Q: The target is a DUF38 domain-containing protein from Caenorhabditis: MHLSTVFLVFLPTVAFSYSTTFDIQHTKEAYNLMILLKDSIDLDQIDALDAFVDPKFTWDDCKEIMGYAEYVRMLKIYSSAKAMNTNWSLEDSGTHMKENVLYFTIRHNYRKLAYYPDLHFEAKPLGKNGAYILTRGKSDRCGKLEEN

The starting nanobody, numbered sequentially like the target, is: QVQLQESGGGLVQAGGSLRLSCAASGRTDGLQIMGWFRQAPGKEREFVATIFLNYGVTYYTDSVKGRFTISRDNAKNTVYLQMNSLKPDDTAVYYCAALNEIVFFRYRPEVYDYWGQGTQVTVSS

Structure prediction before any mutation:
């Protein structure tokens, strides 16, 4: 038995460890974006999105796709009226990187019998400082309306 | 370990301006959030402003929006609070605070790990 043969047998273990570390880092970056979005809404400071949302950002509410300006106007209305539920958590199983795009899902925490749709986001790296910028978002709400 | 040192407080007439500074020293390379809180006599410490260092995004309490600006020095681990159009109700001890981890509720003082000793701001009518 050659030493190189034994070395090849342990390669899968190293790859697994490497993958696990990478997933933890991406979860932290998704949490950062969720917290920034939540704070912007809770404090009614929606213009803060300029720092972490791409100007070409699109929001898909399942009936239409709105651009960044329309999304900001919608958020300003709901934030100022305190009509947004931001009791959120990150769905860890949906957080992943694919082709340099970070995918993650925000879930509304259950408190009583209220149902709120999952919010799906895409983000891309913003240079070398470890920051990410939101590029797309989608609500699951439209499927619920069509069930009737 | 992070040490925070505030400066720039003092006495100013209503309508005037002050600029507070907070210098961070020690293990500052992991800092994620810096902010300002204030405490008036007989009141709880309240959120004033925060900056998320990686993004440069800033947040303010309602009573200071449009009057106060938090910023940082790109070359130093120093954060500033530019306070314009000061009112007697702004009279308080102003505290610098910092975090090296991301947490919810950054506007709550109990989540911050590091604090300065505070600097007095007094606004006379």
């Amino acid at each position: 038995m050659h030493l190189s043969t034994v070395f090849l047998v342990f390669l899968p273990t190293v790859a697994f460890s490497y993958s696990t570390t990478f997933d933890i880092q991406h979860t932290k970056e998704a949490y950062n974006l969720m917290i920034l979005l939540k704070d912007s809404i809770d404090l009614d400071q929606i213009d803060a999105l300029d720092a972490f949302v791409d100007p070409k950002f699109t929001w898909d509410d399942c009936k239409e796709i709105m651009g960044y300006a329309e999304y900001v106007r919608m958020l300003k209305i709901y934030s100022s009226a305190k009509a947004m539920n931001t009791n959120w958590s990150l769905e860890d199983s949906g957080t992943h990187m694919k082709e340099n795009v970070l995918y993650f899902t925000i879930r509304h925490n259950y408190r009583k019998l209220a149902y709120y749709p999952d919010l799906h986001f895409e983000a891309k790296p913003l240079g070398k400082n470890g920051a990410y910028i939101l590029t797309r978002g989608k609500s699951d709400r439209c499927g619920k309306l069509e069930e009737n | 370990q992070v040490q925070l040192q505030e400066s720039g407080g003092g006495l100013v007439q209503a309508g005037g301006s002050l600029r507070l500074s907070c210098a961070a020293s020690g293990r500052t390379d992991g800092l994620q959030i810096m902010g300002w809180f204030r405490q008036a006599p007989g009141k709880e410490r309240e959120f004033v402003a925060t900056i998320f260092l990686n993004y440069g995004v800033t947040y303010y309490t309602d009573s200071v929006k449009g009057r106060f600006t938090i910023s940082r020095d790109n070359a130093k681990n120093t954060v500033y609070l530019q306070m314009n159009s000061l009112k007697p109700d702004d009279t308080a001890v102003y505290y610098c605070a910092a975090l090296n981890e991301i947490v919810f509720f950054r506007y709550r003082p109990e989540v911050y790990d590091y604090w300065g000793q505070g600097t007095q701001v007094t606004v006379s009518s």

A: All structures and binding outcomes here are computed predictions, not measurements.

Q: What does Y55F/I102V/Y107F do?

A: The modelled interaction gets far weaker. Originally, Tyr55 in CDR2 packs against target Leu33, Leu36, Phe52 and Ala131 and hydrogen-bonds to the Tyr132 backbone. In CDR3, Ile102 touches target Asn32 and Ile35, and Tyr107 touches Leu43. The mutant has no reliable pose, so blame cannot be assigned.

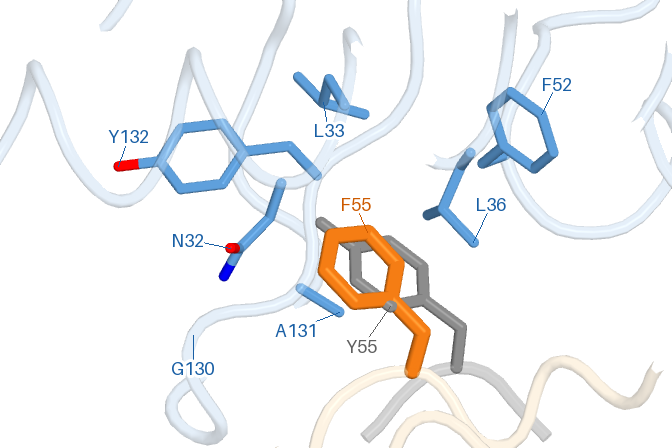
Y55F near target Leu36 and Tyr132, with the old side chain gray, the new one orange and target residues blue. These views use one predicted model apiece and draw its polar contacts as dashes; the text goes by what most predictions agree on, which may be fewer bonds.

Q: And F52Y/Y55T?

A: This greatly underperforms the start in silico. The binder's Phe52, in CDR2, normally rests on target Leu36. Threonine at 55 may be too short to replace the ring, but no dependable structure shows what happens.

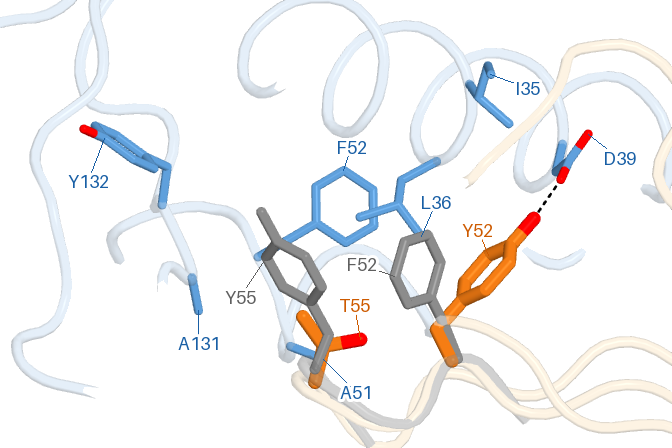
F52Y/Y55T beside target Leu36, Asp39 and Phe52.

Q: What about V57I/V103L/Y107G?

A: The modelled interaction is essentially unchanged, so the start remains the working design. The pose shifts, and CDR2 residue 57 trades target Ala48 for Leu36 and Phe52, keeping Ala51. Residue 103 still only grazes Ile35, Gly107 leaves Leu43, and the binder's Tyr59 loses some contacts. Gains and losses may cancel.

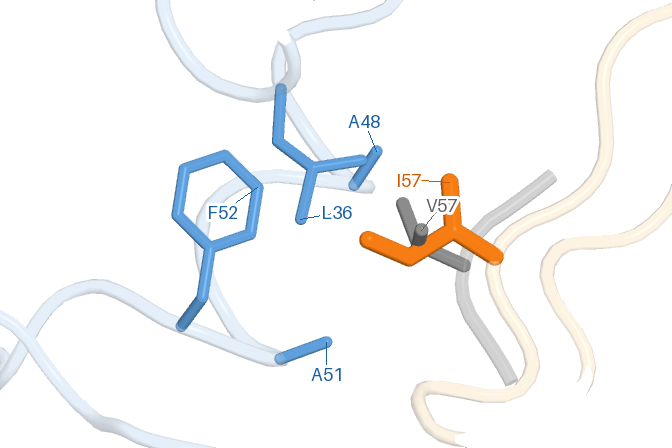
V57I among target Leu36, Ala48, Ala51 and Phe52.

Q: How does I102V/F104M fare?

A: It outperforms in silico and becomes the working design. Val102 keeps target Asn32 and Ile35. Where Phe104 in CDR3 touched Met34, Ile35 and Lys38, methionine retains only Ile35. Flexible methionine may fit this helix more comfortably, though the contacts don't explain the gain.

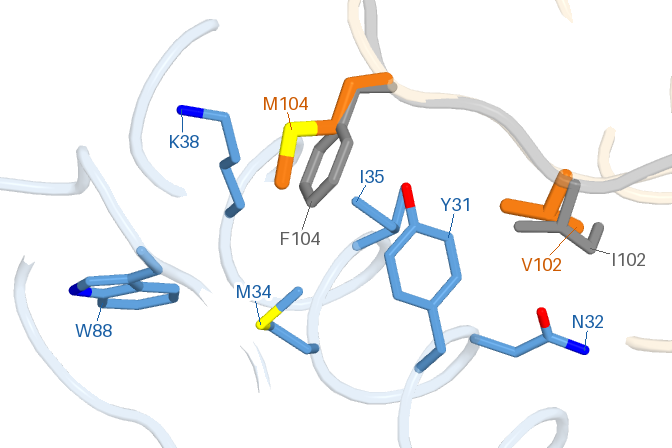
I102V/F104M near target Asn32, Ile35 and Lys38.

Q: What comes of Q32E/F52Y/R106S?

A: The modelled interaction gets stronger, and all three mutations join the working design. In CDR1, Gln32 only brushed target Asn32, whereas Glu32 forms a salt bridge with Lys28. Tyr52 keeps Leu36, gives up Ile35 and hydrogen-bonds to Asp39. In CDR3, Ser106 replaces arginine's salt bridge to Asp39 with a hydrogen bond. The new polar pairings plausibly help, but their shares are unknown.

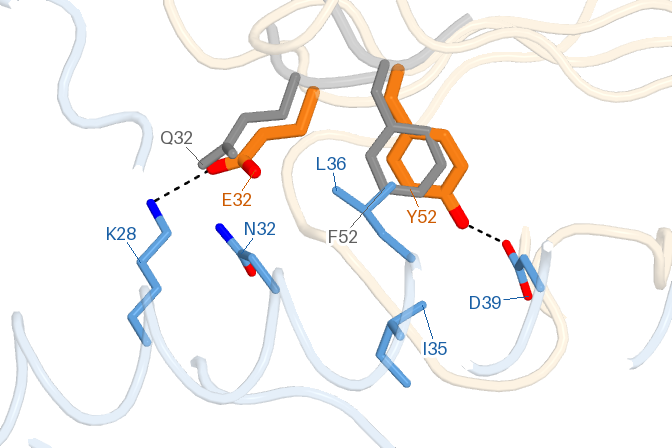
Q32E/F52Y with target Lys28, Leu36 and Asp39.

Q: And Y55S/F105Y/Y107G?

A: In silico, it underperforms by a wide margin and finds no credible pose. The mutations remove Tyr55's ring, alter Phe105 against target Lys38, and remove Tyr107's side chain from Asp42 and Leu43. Gly107 was tolerated in an earlier combination, so suspicion leans toward Ser55.

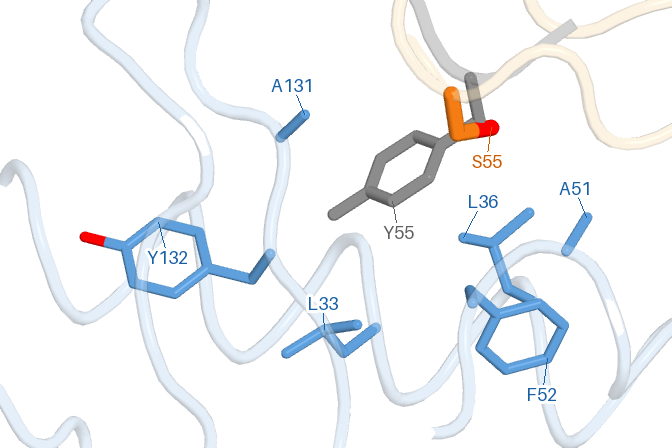
Y55S near target Leu33, Leu36 and Tyr132.

Q: What happens with Y52L/Y59L?

A: The modelled interaction weakens sharply. Leu52 keeps target Leu36 but cannot hydrogen-bond to Asp39. Tyr59, in CDR2, lay against Asp39, Ser40, Leu43, Gln45 and Ala48, hydrogen-bonding to Ser40 and the Leu36 backbone. Leucine keeps only part of that packing and neither bond, suggesting this patch needs polar groups too.

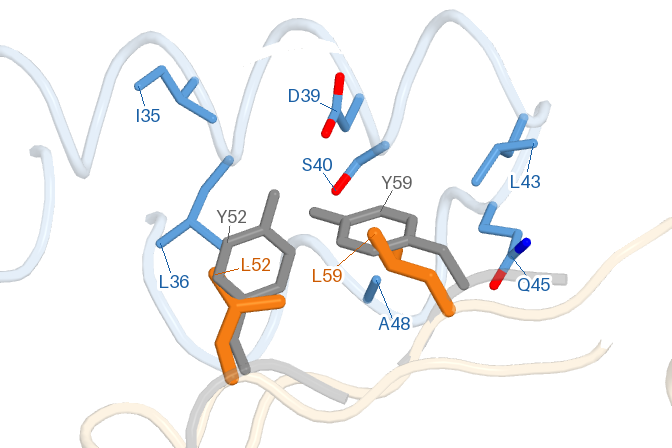
Y52L/Y59L beside target Leu36, Asp39 and Ser40.

Q: How about Y59Q/Y107F?

A: This mutant heavily underperforms in silico. Though polar, Gln59 reproduces neither of tyrosine's hydrogen bonds and loses target Ser40 and Ala48. Phe107 still packs on Asp42 and Leu43 but lacks the hydroxyl that bonded to Asp42. Either loss could matter.

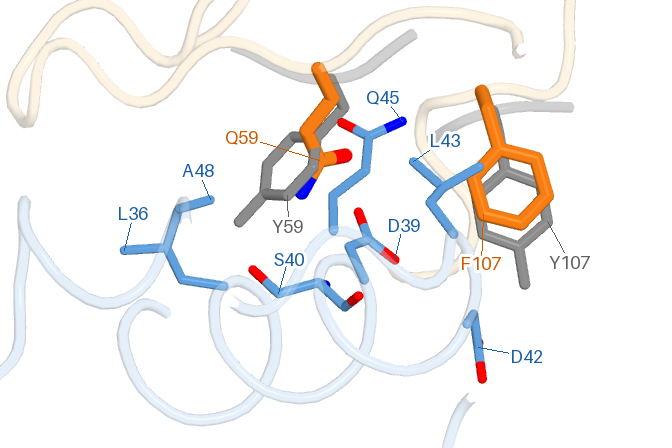
Y59Q/Y107F with target Ser40, Asp42 and Leu43.

Q: What does Y55F do alone?

A: It weakens the modelled interaction. The ring still meets target Leu36 and Phe52, but the bond to the Tyr132 backbone goes, along with packing on Leu33 and Ala131. The hydroxyl seems to help seat the ring.

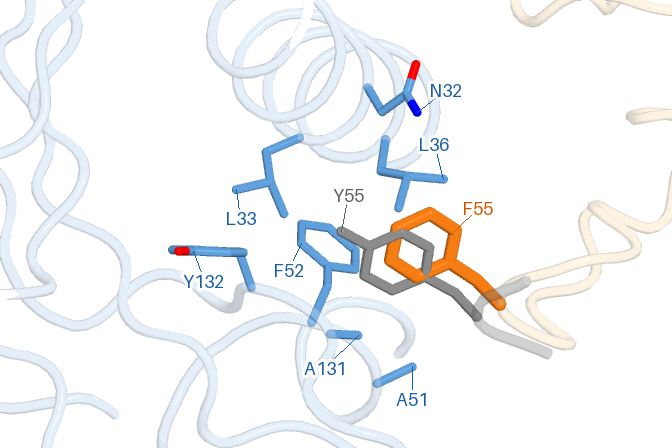
Y55F among target Leu36, Phe52 and Tyr132.

Q: And Y52T/V57I/M104I?

A: The modelled interaction becomes much weaker, with no trustworthy pose. Previously, Tyr52 met target Leu36 and Asp39, Val57 met Ala48 and Ala51, and Met104 met Tyr31, Ile35 and Lys38. The replacements all branch near the backbone and may fit awkwardly, but no culprit is isolated.

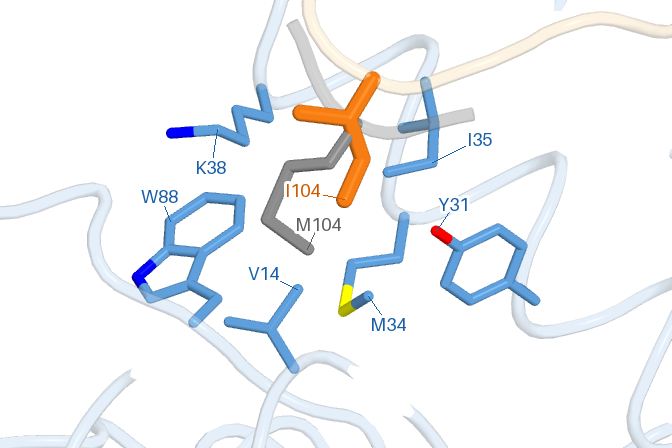
M104I near target Tyr31, Ile35 and Lys38.

Q: What about Y52G/L99R?

A: It underperforms severely in silico. Glycine leaves no side chain for target Leu36 or Asp39, while arginine adds charge at a CDR3 position that had no lasting target contact. The pose is too uncertain to separate their effects.

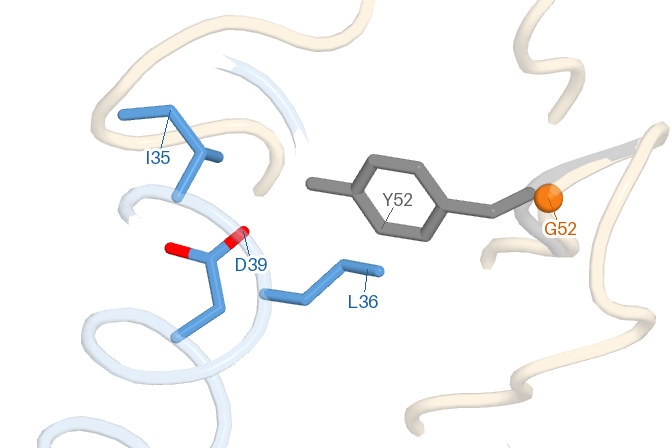
Y52G beside target Ile35, Leu36 and Asp39.

Q: How does V103P fare?

A: It outperforms by a wide margin in silico and enters the working design. Like valine, Pro103 only skims target Tyr31 and Ile35, and the binder's Met104 even loses its backbone hydrogen bond to Tyr31. Contacts don't explain this, but proline may stiffen CDR3 in a useful shape.

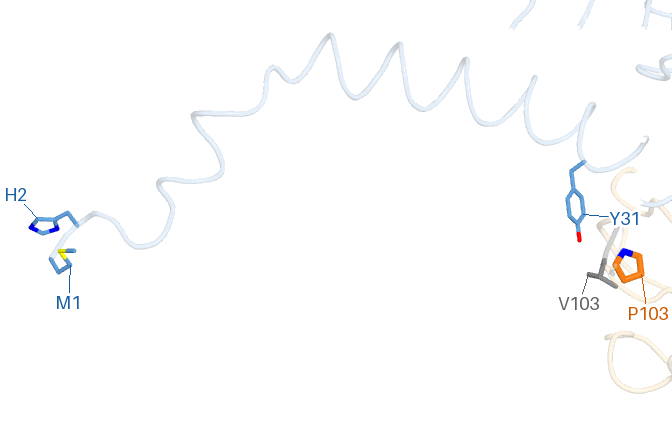
V103P near target Met1, His2 and Tyr31.

Q: What comes of Y59T/V102R?

A: A far weaker modelled interaction results. Thr59 keeps only target Leu43 from tyrosine's broad footprint. Arg102 leaves Asn32 and Ile35 and merely brushes Ile24, Thr27 and Tyr31. Threonine seems too short for its site, and arginine too long.

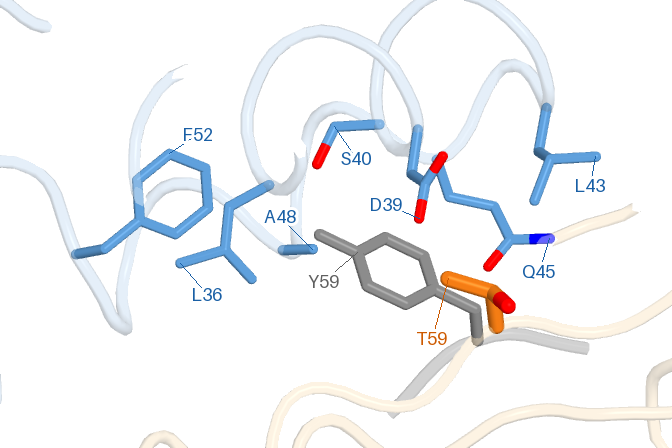
Y59T with target Ser40, Leu43 and Gln45.

Q: And V57W/Y59I?

A: This underperforms in silico. Trp57 gives up target Ala48 but spreads over Leu36, Ser40, Ala51 and Phe52. Ile59 keeps Asp39, Leu43 and Gln45 without tyrosine's hydrogen bonds. The added bulk apparently does not compensate.

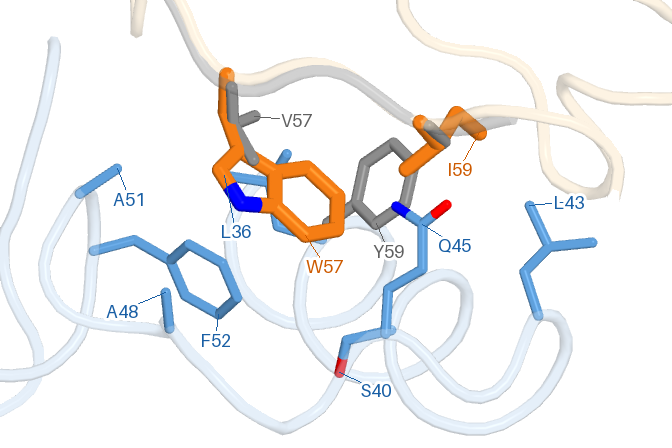
V57W/Y59I among target Leu36, Ser40, Leu43 and Phe52.

Q: What happens with Y55F/Y59L?

A: The modelled interaction gets weaker. Phe55 packs widely, against target Asn32, Leu33, Leu36, Ala131 and Tyr132, and Leu59 touches Asp39, Leu43 and Gln45. Both lose tyrosine's hydrogen bonds, however, which probably accounts for some of the decline.

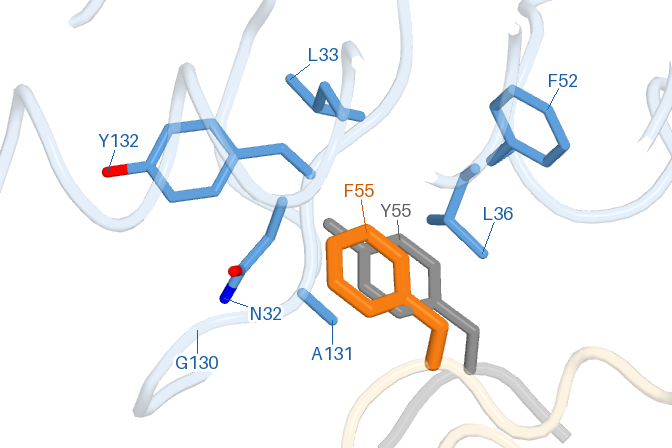
Y55F beside target Leu33, Leu36 and Tyr132.

Q: How about Y52F/Y55I?

A: It roughly ties in silico and is not carried forward. Phe52 loses the bond to target Asp39 but adds Ile35 to Leu36. Ile55 keeps only Leu36 and Ala131, while the binder's Met104 regains its backbone bond to Tyr31. The contacts don't fully explain the tie, but these two tyrosines appear replaceable in some hydrophobic combinations.

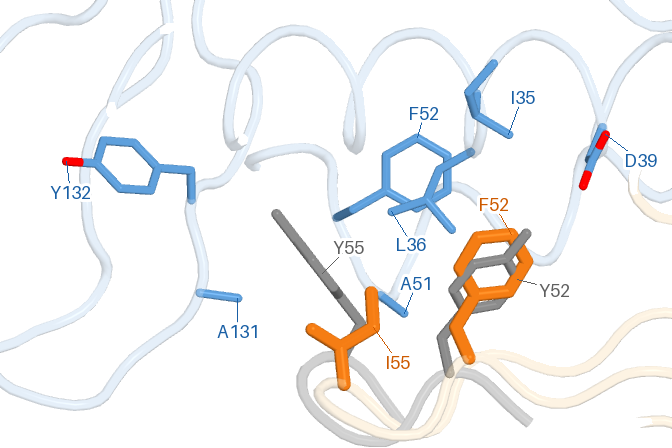
Y52F/Y55I near target Ile35, Leu36 and Ala131.

Q: What does Y55W/Y59H do?

A: The mutant underperforms in silico. Trp55 keeps tyrosine's packing and adds target Asn32, but misses the Tyr132 backbone bond. His59 still bonds to Ser40, yet loses Ala48 and the Leu36 backbone. These rings may place their polar atoms less well than tyrosine.

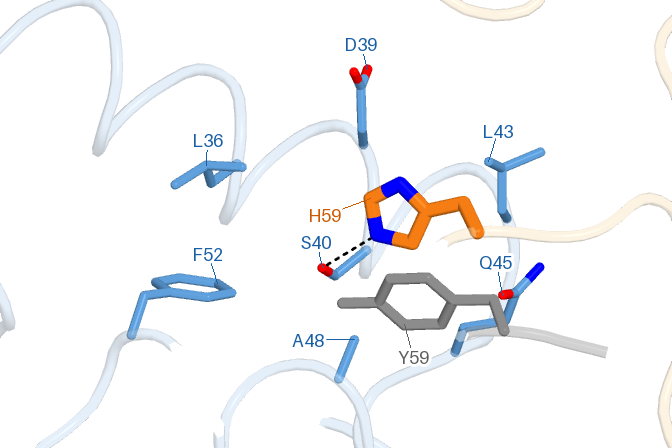
Y59H with target Leu36, Ser40 and Ala48.

Q: And Y52S?

A: The modelled interaction gets much weaker. The nanobody adopts a different pose, with Ser52 bonding to target Ser80 instead of meeting Leu36 and Asp39. Since phenylalanine can serve here, the missing ring is the likelier cause.

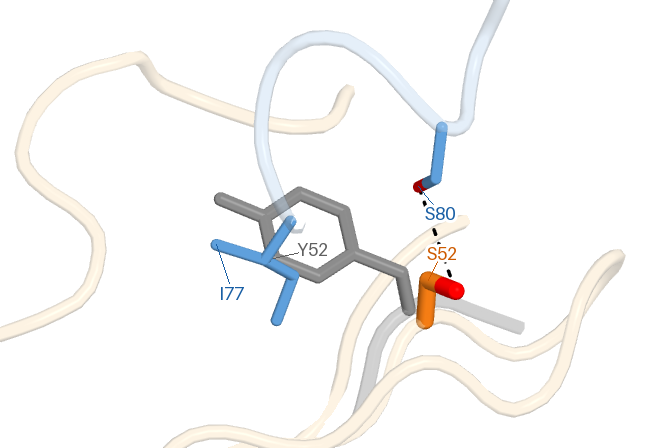
Y52S near target Ile77 and Ser80, with the old binder laid onto the new pose.

Q: Which design is best overall?

A: The one carrying Q32E/F52Y/I102V/V103P/F104M/R106S, which far outperforms the start in silico and has a confidently predicted interface: QVQLQESGGGLVQAGGSLRLSCAASGRTDGLEIMGWFRQAPGKEREFVATIYLNYGVTYYTDSVKGRFTISRDNAKNTVYLQMNSLKPDDTAVYYCAALNEVPMFSYRPEVYDYWGQGTQVTVSS

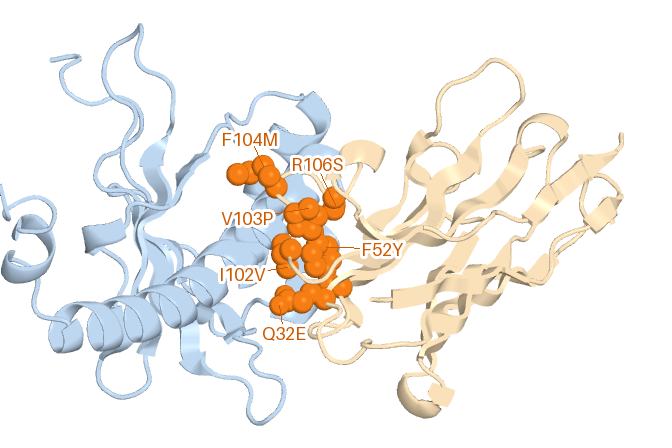
The final complex, with the target pale blue, the binder pale orange and side chains that differ from the start as orange spheres.

Q: What does this target want from a binder?

A: The predictions favor CDR2 aromatics gathered around target Leu36. Binder position 52 prefers a ring, with tyrosine also reaching Asp39. Tyr55 combines hydrophobic packing with a bond to the target's Tyr132 backbone, though isoleucine is tolerated alongside Phe52. Tyr59 lies between target Asp39 and Ala48 and bonds to Ser40 and the Leu36 backbone. Every mutant replacing it underperforms in silico, although each carries another mutation. Nearby, binder Thr58, Tyr60 and Lys65 hold the target around Leu43 and Gln45.

In CDR3, the predictions favor hydrophobic Val102 and Met104 against target Ile35, with Pro103 between them as the one isolated gain. The best design also offers Glu32 to target Lys28, Ser106 to Asp39 and Tyr107 to Asp42, though none is tested alone. The predictions argue against small residues at 52 or 55, against replacing Tyr59 and, less certainly, against arginine at 99 or 102.